A minibinder against Treponema thioredoxin reductase, edit by edit

The target was thioredoxin reductase from Treponema, possibly just one domain of it, an enzyme that reduces thioredoxin by way of a pair of cysteines. The site took in the short helix at that cysteine pair and a neighbouring stretch of loops and helices.

Target sequence: MENFDYIIVGAGPAGLSSAVYASRSGLETLVLDSVLLGGQAMQITDLENYPGVFPSINGLDFMENMKKQAIQFGAKVKIGNVLSIDKNNGKFIIKTKNEVYSSICLLIATGAIHRNLDIPGEKQFVGRGVSYCAICDGPFFRNKKIVVVGGGDSACSEATYLSTISKDIKIIHRRNEFRAQKAVVDKMLASGVVPIYNSIVKSVNGTNKVESILVENVTNHTVSSIETDAVFVFTGMIPQVSLIENLQKDEYGYILANEKMETSVEGLFVAGDVRSKSFRQIITAASDGAVAADSAGKYVRK

Starting binder, 76 residues: MDDINFEALDFHQQTIIITFTKNPELIRRILEVIAKLPEDDKELRVEWLRFRLEEGNQSPEIKAIIEKFVEDYESR

Computed backbone of the complex, before any changes:
């Protein structure tokens, strides 16, 4: 069993920033991630809003640079799908499929992922009409029937973008008003997106590709079929919090921590998009990670 | 790049990288993973790649790499 001062779960901006600062301060540091490809930052075509990075670079290259930086200062960065975390005799015990690690401090930097609908046909038709990325897949549905599912800023903004691809576009939302900012909703409606309120998608149907969806009105429980070529799903993000069950969370499931990235569990820190916060950007995740490393160093030296 | 777990990428992650990357080596590595998939999964990936090529928004180098992969698959 390998022992570390500080183990970091997640190799996104928060995790790798923390590894840079922790290793630079002399902590024996391990980063574990199931993929090691920069988390959600991989989606960034041009990173334009990280001050100091100029000219802009893509998110994948940006994260590779952070990883190299962390390794240069002595961090170990390993592929590991963390299955469980326990605290025993003041140390954290981290189990992967093949290895067991221990540490004095632990950082959860596992980020957030897109929420699935989890309905019949969704998984089957991914890549054949079901999509989670409008810019990736939108052009394939030019002048086709498009349905967007969701009611937040992302859903409305992506629907507005898709309206430039097709005039036949609907957005399905489970309530009678959108959660998105008024300006965002107004722009979407002005673009010709047709809202379908008080409705949920029950299934995605077709033979070789998406041909229709089954929709239930949640106020009267009537069910109808809507012909569509595409279903774009933007129903929010879910924080990846399953490894730690007993931490306080906000109403959306994000882990609560103070300004030092401290949780209610001694030696357990949280950073980045998995944490409850008002503003989620690569730079704010990196800042969280640096603060967590400082706190971890103080904890280890006490 | 050698420490990246390409085999752990799901379809959504593969589509994100293929759509946004300007790095031809990432494309090659993902296509190697796709080449090893079970036939039903591989067919789905190739169908998506064919649609991506029709969009025509890749660099010439990346386009050529994907075209070769699709052509090799279809010639089986």
């Amino acid at each position: 069993m390998e022992n570390f001062d500080y183990i970091i779960v997640g190799a996104g901006p928060a995790g790798l920033s923390s590894a840079v600062y922790a290793s630079r301060s002399g902590l024996e540091t391990l980063v574990l991630d199931s993929v090691l490809l920069g988390g959600q930052a991989m989606q960034i075509t041009d990173l334009e809003n990280y001050p100091g990075v100029f000219p802009s670079i893509n998110g994948l290259d940006f994260m590779e640079n952070m990883k190299k930086q962390a390794i240069q200062f002595g961090a170990k960065v390993k592929i590991g799908n963390v299955l469980s975390i326990d605290k025993n005799n003041g140390k954290f015990i981290i189990k992967t499929k093949n290895e067991v690690y221990s540490s004095i401090c632990l950082l959860i930097a596992t980020g957030a992922i897109h929420r699935n609908l989890d309905i019949p046909g969704e998984k089957q038709f991914v890549g054949r009409g079901v999509s989670y990325c409008a810019i990736c897949d939108g052009p394939f549905f030019r002048n086709k029937k498009i349905v967007v599912v969701g009611g937040g800023d992302s859903a409305c903004s992506e629907a507005t973008y898709l309206s430039t691809i097709s005039k036949d576009i609907k957005i399905i939302h489970r309530r009678n008003e959108f959660r998105a900012q008024k300006a965002v909703v107004d722009k979407m409606l002005a673009s010709g997106v047709v809202p379908i309120y008080n409705s949920i998608v029950k299934s995605v149907n077709g033979t070789n590709k998406v041909e229709s969806i089954l929709v239930e009105n949640v106020t009267n429980h009537t069910v109808s079929s809507i012909e569509t070529d595409a279903v774009f799903v933007f129903t929010g993000m879910i924080p990846q919090v399953s490894l730690i069950e007993n931490l306080q969370k906000d109403e959306y499931g994000y882990i609560l921590a103070n300004e030092k990235m401290e949780t209610s569990v001694e030696g357990l820190f949280v950073a980045g998009d998995v944490r409850s916060k008002s503003f989620r950007q690569i730079i704010t995740a990196a800042s969280d990670g640096a603060v967590a490393a400082d706190s971890a160093g103080k904890y280890v030296r006490k | 790049m050698d420490d990246i777990n390409f085999e752990a990428l799901d379809f959504h992650q593969q589509t994100i990288i293929i759509t946004f990357t300007k790095n031809p080596e990432l494309i090659r590595r993902i296509l190697e993973v796709i080449a090893k998939l079970p036939e039903d999964d591989k067919e789905l990936r190739v169908e998506w790649l064919r649609f991506r090529l029709e969009e025509g928004n890749q660099s010439p180098e990346i386009k050529a790499i994907i075209e070769k992969f699709v052509e090799d698959y279809e010639s089986r």

All structures and binding effects here were inferred by computation, and none was observed experimentally. The starting design could not be placed on the target with confidence.

The first candidate was F11D, in the binder's first helix, and its predicted engagement with the target remained steady. The aspartate grazed target V126 and G127, but with no reliable placement for the original phenylalanine there was little to compare. The starting design stayed the best so far.

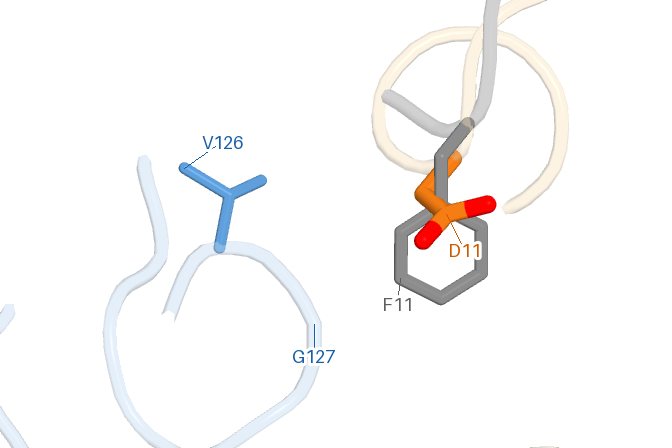
F11D near target V126 and G127, with the old side chain in gray, the new one in orange and target residues in blue. Throughout, dashed lines are the polar contacts of just the one model drawn; some don't hold up in repeat predictions, and the text doesn't count them.

With T19L, in the same helix, the target was expected to be held about equally tightly. Leucine exchanged a hydroxyl for more hydrocarbon, but neither version settled into a trustworthy pose, so contacts offered no explanation. The edit was left behind.

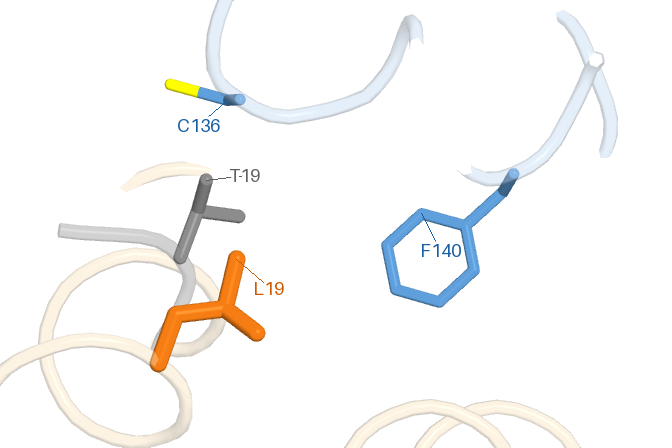
T19L with target C136 and F140.

As a result of T15S, also in the first helix, predicted affinity was gained. The binder now had a credible pose, with the serine lightly brushing target C136 and D137. So faint a contact hardly explained the gain, though removing threonine's methyl group may have let the helix sit closer. This became the best design so far.

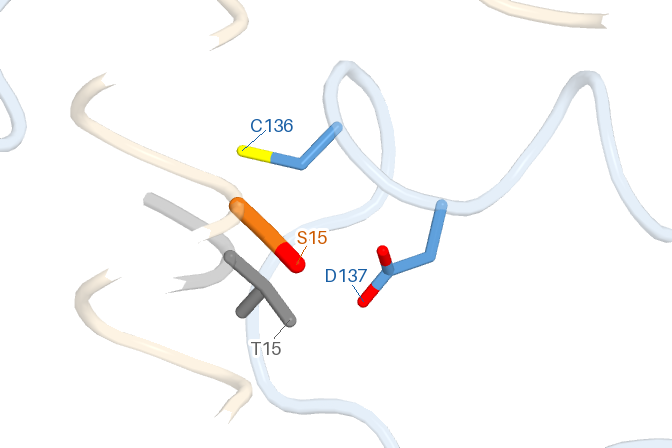
T15S beside target C136 and D137.

The computed affinity of F20H, at the end of that helix, came out behind the best design so far. The phenylalanine had rested against target T45, I135 and C136. Histidine lay against Q43 and T45, hydrogen-bonded to T45 and made a backbone hydrogen bond with N58, but left I135 and C136. The new polar contacts apparently did not repay the lost hydrophobic ones in this design, and F20 stayed.

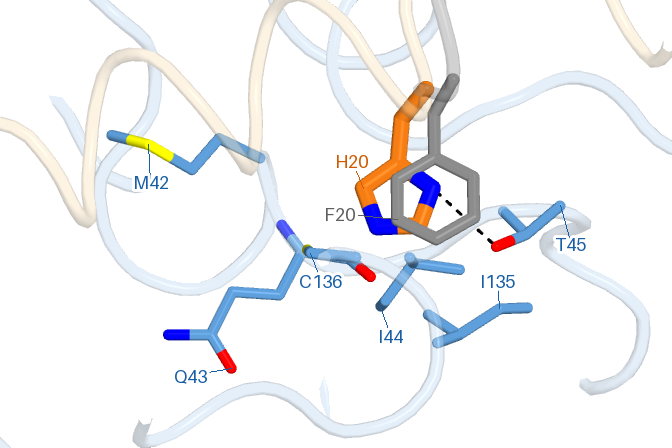
F20H among target M42, Q43, I44, T45, I135 and C136.

Predicted binding strength for M1Y/F11W/F20K seemed higher than for the best design so far. At the binder's N-terminus, methionine had made no lasting contact, whereas tyrosine lay against target L60 and E64. W11 covered G127 as phenylalanine had, a glycine leaving room for a flat ring. K20 gave up the phenylalanine's packing and made a backbone hydrogen bond with T45, so an aromatic residue was evidently not essential there. Binder N5 also reached V35, I16 shifted from M42 to C133, and D3 came near the like-charged E64. No single edit could be credited, and all three were carried forward.

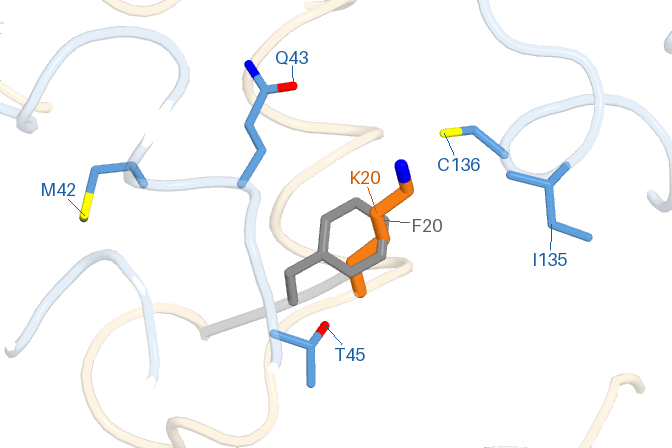
F20K with target M42, Q43, T45, I135 and C136.

With E47F, in the third helix, the modelled engagement faded sharply. The glutamate had lain against target F140, and a second ring might have seemed a natural partner, yet the variant could no longer be placed reliably. Perhaps that spot suited a flexible chain with an exposed polar tip better than a rigid ring. E47 was retained.

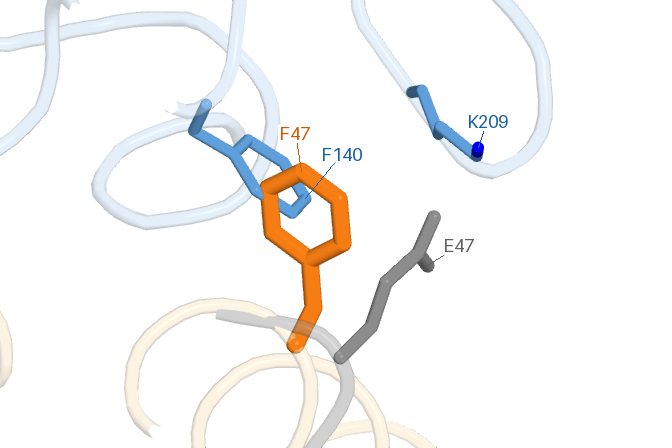
E47F laid onto the earlier design's pose, with target F140 and K209.

With D40T/D41Y/R45K/F51M, all in the third helix, the target was predicted to be held far more weakly. Binder D40 had skimmed target R128, D41 had formed a salt bridge with it, R45 had hydrogen-bonded to the G127 backbone, and F51 had leaned on F140. No dependable pose remained. Removing both acids near R128 was a plausible cause, though the four edits could not be separated. None was kept.

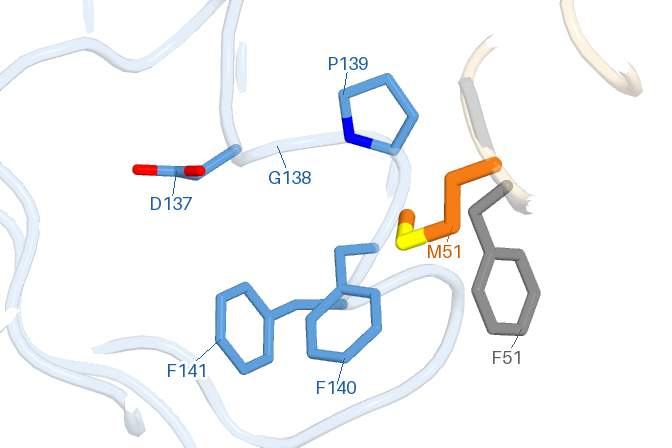
F51M laid onto the earlier design's pose, with target D137, G138, P139, F140 and F141.

As a result of A8L/K22I/E55R, predicted affinity was lost. In the N-terminal loop, alanine had brushed target S34 and V35, and leucine reached only S34. Just after the first helix, I22 abandoned the lysine's contact with T45 and merely grazed N58. In the third helix, R55 still lay against P139 but brought a positive charge near target R142. Binder W11 gained a hydrogen bond to D137 and R45 settled against G127, but Y1 left L60 and N5 lost its hydrogen bonds to the backbone of S34 and V35. Repulsion and a loosened loop may both have contributed, and the set was dropped.

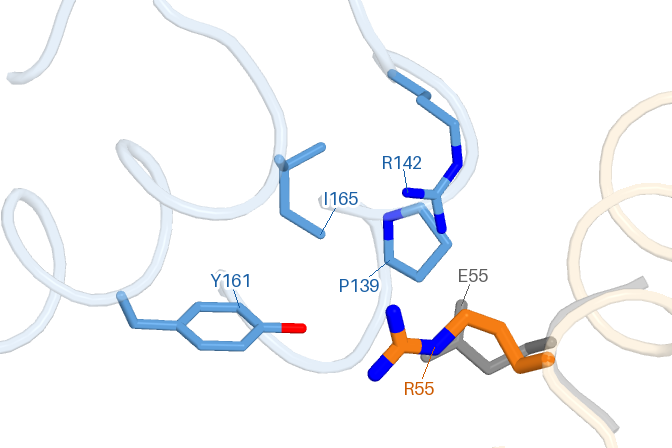
E55R with target P139, R142, Y161 and I165.

The computed affinity of Y1R/D3V/T19L/W48V came out far behind the best design so far. Binder Y1 had lain against target L60 and E64, D3 had paired with K67 despite the nearby E64, and T19 had sat against C136. W48, in the third helix, had covered C136 and F140 while hydrogen-bonding to D137. The variant had no convincing pose. Valine could supply neither tryptophan's broad surface nor its hydrogen bond, making W48V a reasonable suspect, but it was not tested alone. All four edits were discarded.

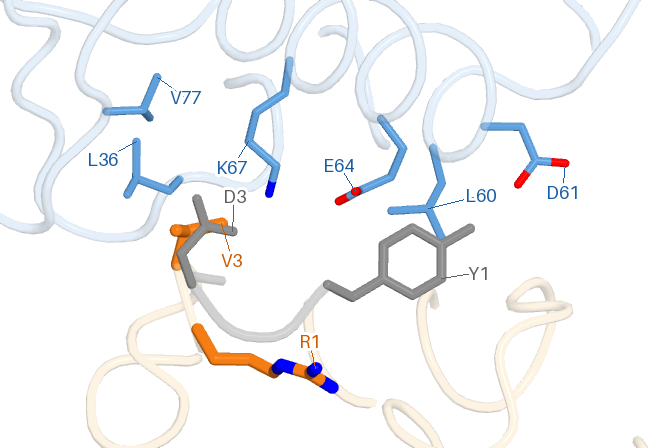
D3V and Y1R with target L36, L60, D61, E64, K67 and V77.

Predicted binding strength for L26M, in the second helix, seemed level with the best design so far. Leucine had nestled against target L60, while methionine only brushed L37. Binder D3 moved from E64 toward L36, and K20 gained packing and a hydrogen bond at Q43, but Y1 left L60 and N5 lost its packing with V35. These shifts apparently cancelled, and L26 stayed.

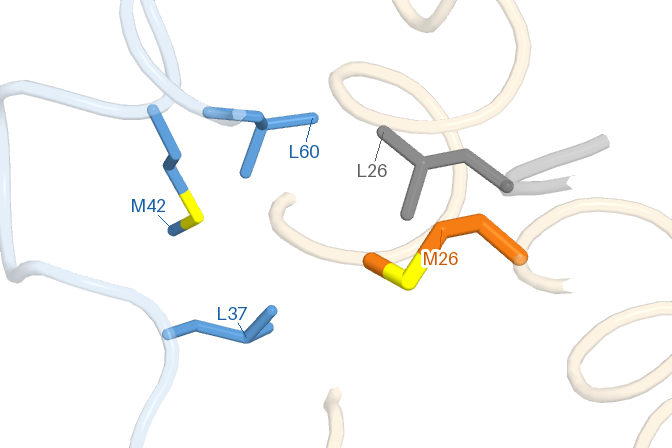
L26M with target L37, M42 and L60.

With F51A, in the third helix, the modelled engagement intensified. Phenylalanine had met only target F140, whereas alanine fitted against both P139 and F140, suggesting that less bulk let the helix approach those rings more closely. Binder I17 also reached L37. K20 gained its Q43 contacts, D3 left E64, and Y1 and N5 lost packing, but those shifts had also accompanied L26M without benefit. F51A was carried forward.

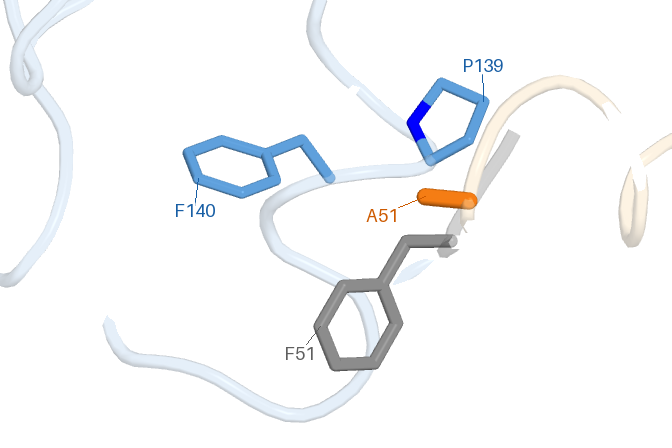
F51A against target P139 and F140.

With R52K, one position along, the target was expected to be held about equally tightly. Arginine had hydrogen-bonded to the backbone of target I135, and lysine bonded to the backbone of both I135 and C136 while lying along P139. However, binder W48 lost a hydrogen bond to the C136 backbone and E55 lost a salt bridge with R142. Either basic residue seemed able to serve these carbonyls, and the best design so far was unchanged.

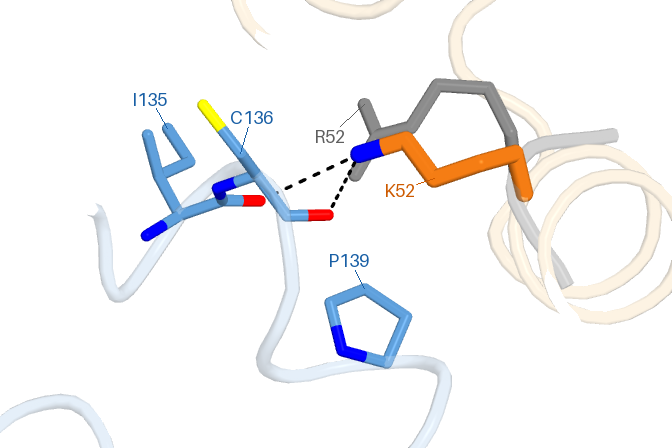
R52K with target I135, C136 and P139.

As a result of I4F/H12N/S15Y, a great deal of predicted affinity was lost. Binder I4, in the N-terminal loop, had rested on target L37, H12 in the first helix had lain against H114 and Y132, and S15 had skirted C136 and D137. The variant could not be confidently positioned. Crowding by tyrosine would fit the earlier preference for serine over threonine, though the ring added at 4 or removed at 12 could also have mattered. The edits were set aside.

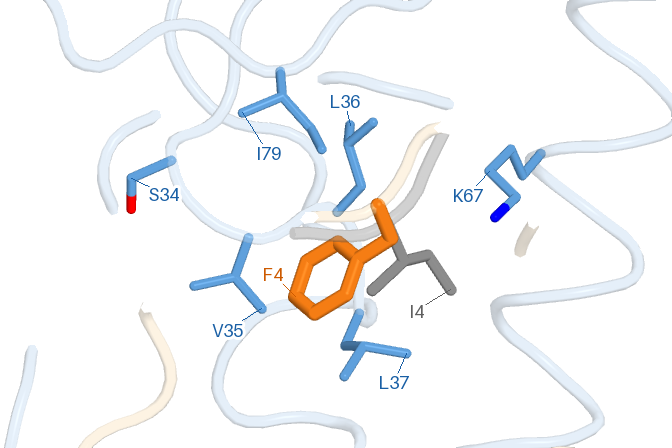
I4F laid onto the earlier design's pose, with target S34, V35, L36, L37, K67 and I79.

The computed affinity of I16Q/N23T/R52K/N57R came out ahead of the best design so far. In the first helix, glutamine kept the isoleucine's contacts with target Q43 and C136 but let go of M42. T23, in the following loop, lightly met N58 and D61, where asparagine had made no steady contact. Loop position 57 stayed clear of the target. K52 again engaged I135, C136 and P139, and E55 again lost its salt bridge. Binder N5 regained V35, and D3 returned near E64. Since R52K alone had been neutral, the other edits or the combination probably mattered, though the contacts did not show how. All four were kept.

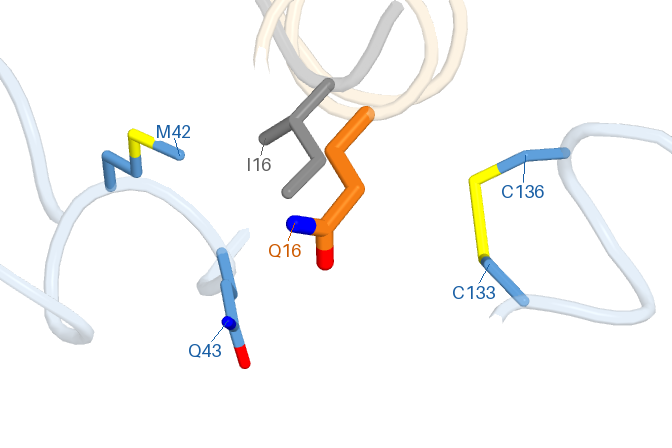
I16Q with target M42, Q43, C133 and C136.

That candidate was the best overall, with a confidently modelled interface and far better predicted binding than the start. It carried M1Y/F11W/T15S/I16Q/F20K/N23T/F51A/R52K/N57R.

Final sequence: YDDINFEALDWHQQSQIITKTKTPELIRRILEVIAKLPEDDKELRVEWLRAKLEEGRQSPEIKAIIEKFVEDYESR

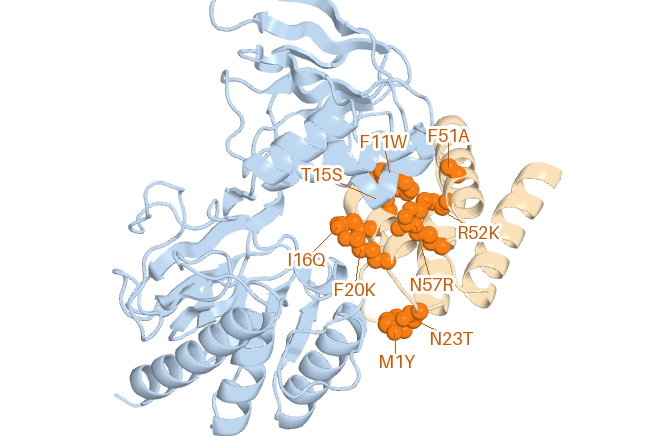
The final complex, with the target in pale blue, the binder in pale orange and side chains that differ from the start as orange spheres.

The predictions favored a binder that closely surrounded target I135 to F140. That meant small side chains at binder positions 15 and 51, tryptophan at 48 spanning C136, D137 and F140, glutamate at 47 against F140, and lysine or arginine at 52 for the backbone carbonyls. Q16 and T19 met C136 from the first helix. Alongside, the favored design set rings at 11 and 12 against target G127, H114 and Y132, and hydrophobic residues at 4, 9, 17 and 26 against V35, L37, M42 and L60. Binder N5 and R45 bonded to the target's backbone and K20 to that of Q43, while binder D3, D41 and K22 paired with target K67, R128 and D46.

The predictions argued most directly against phenylalanine at 47 or 51, threonine at 15, and histidine in place of phenylalanine at 20. More tentatively, because these edits came in groups, they disfavored shrinking W48, putting a large ring at 15, removing the acids near target R128, or placing a positive charge near target R142.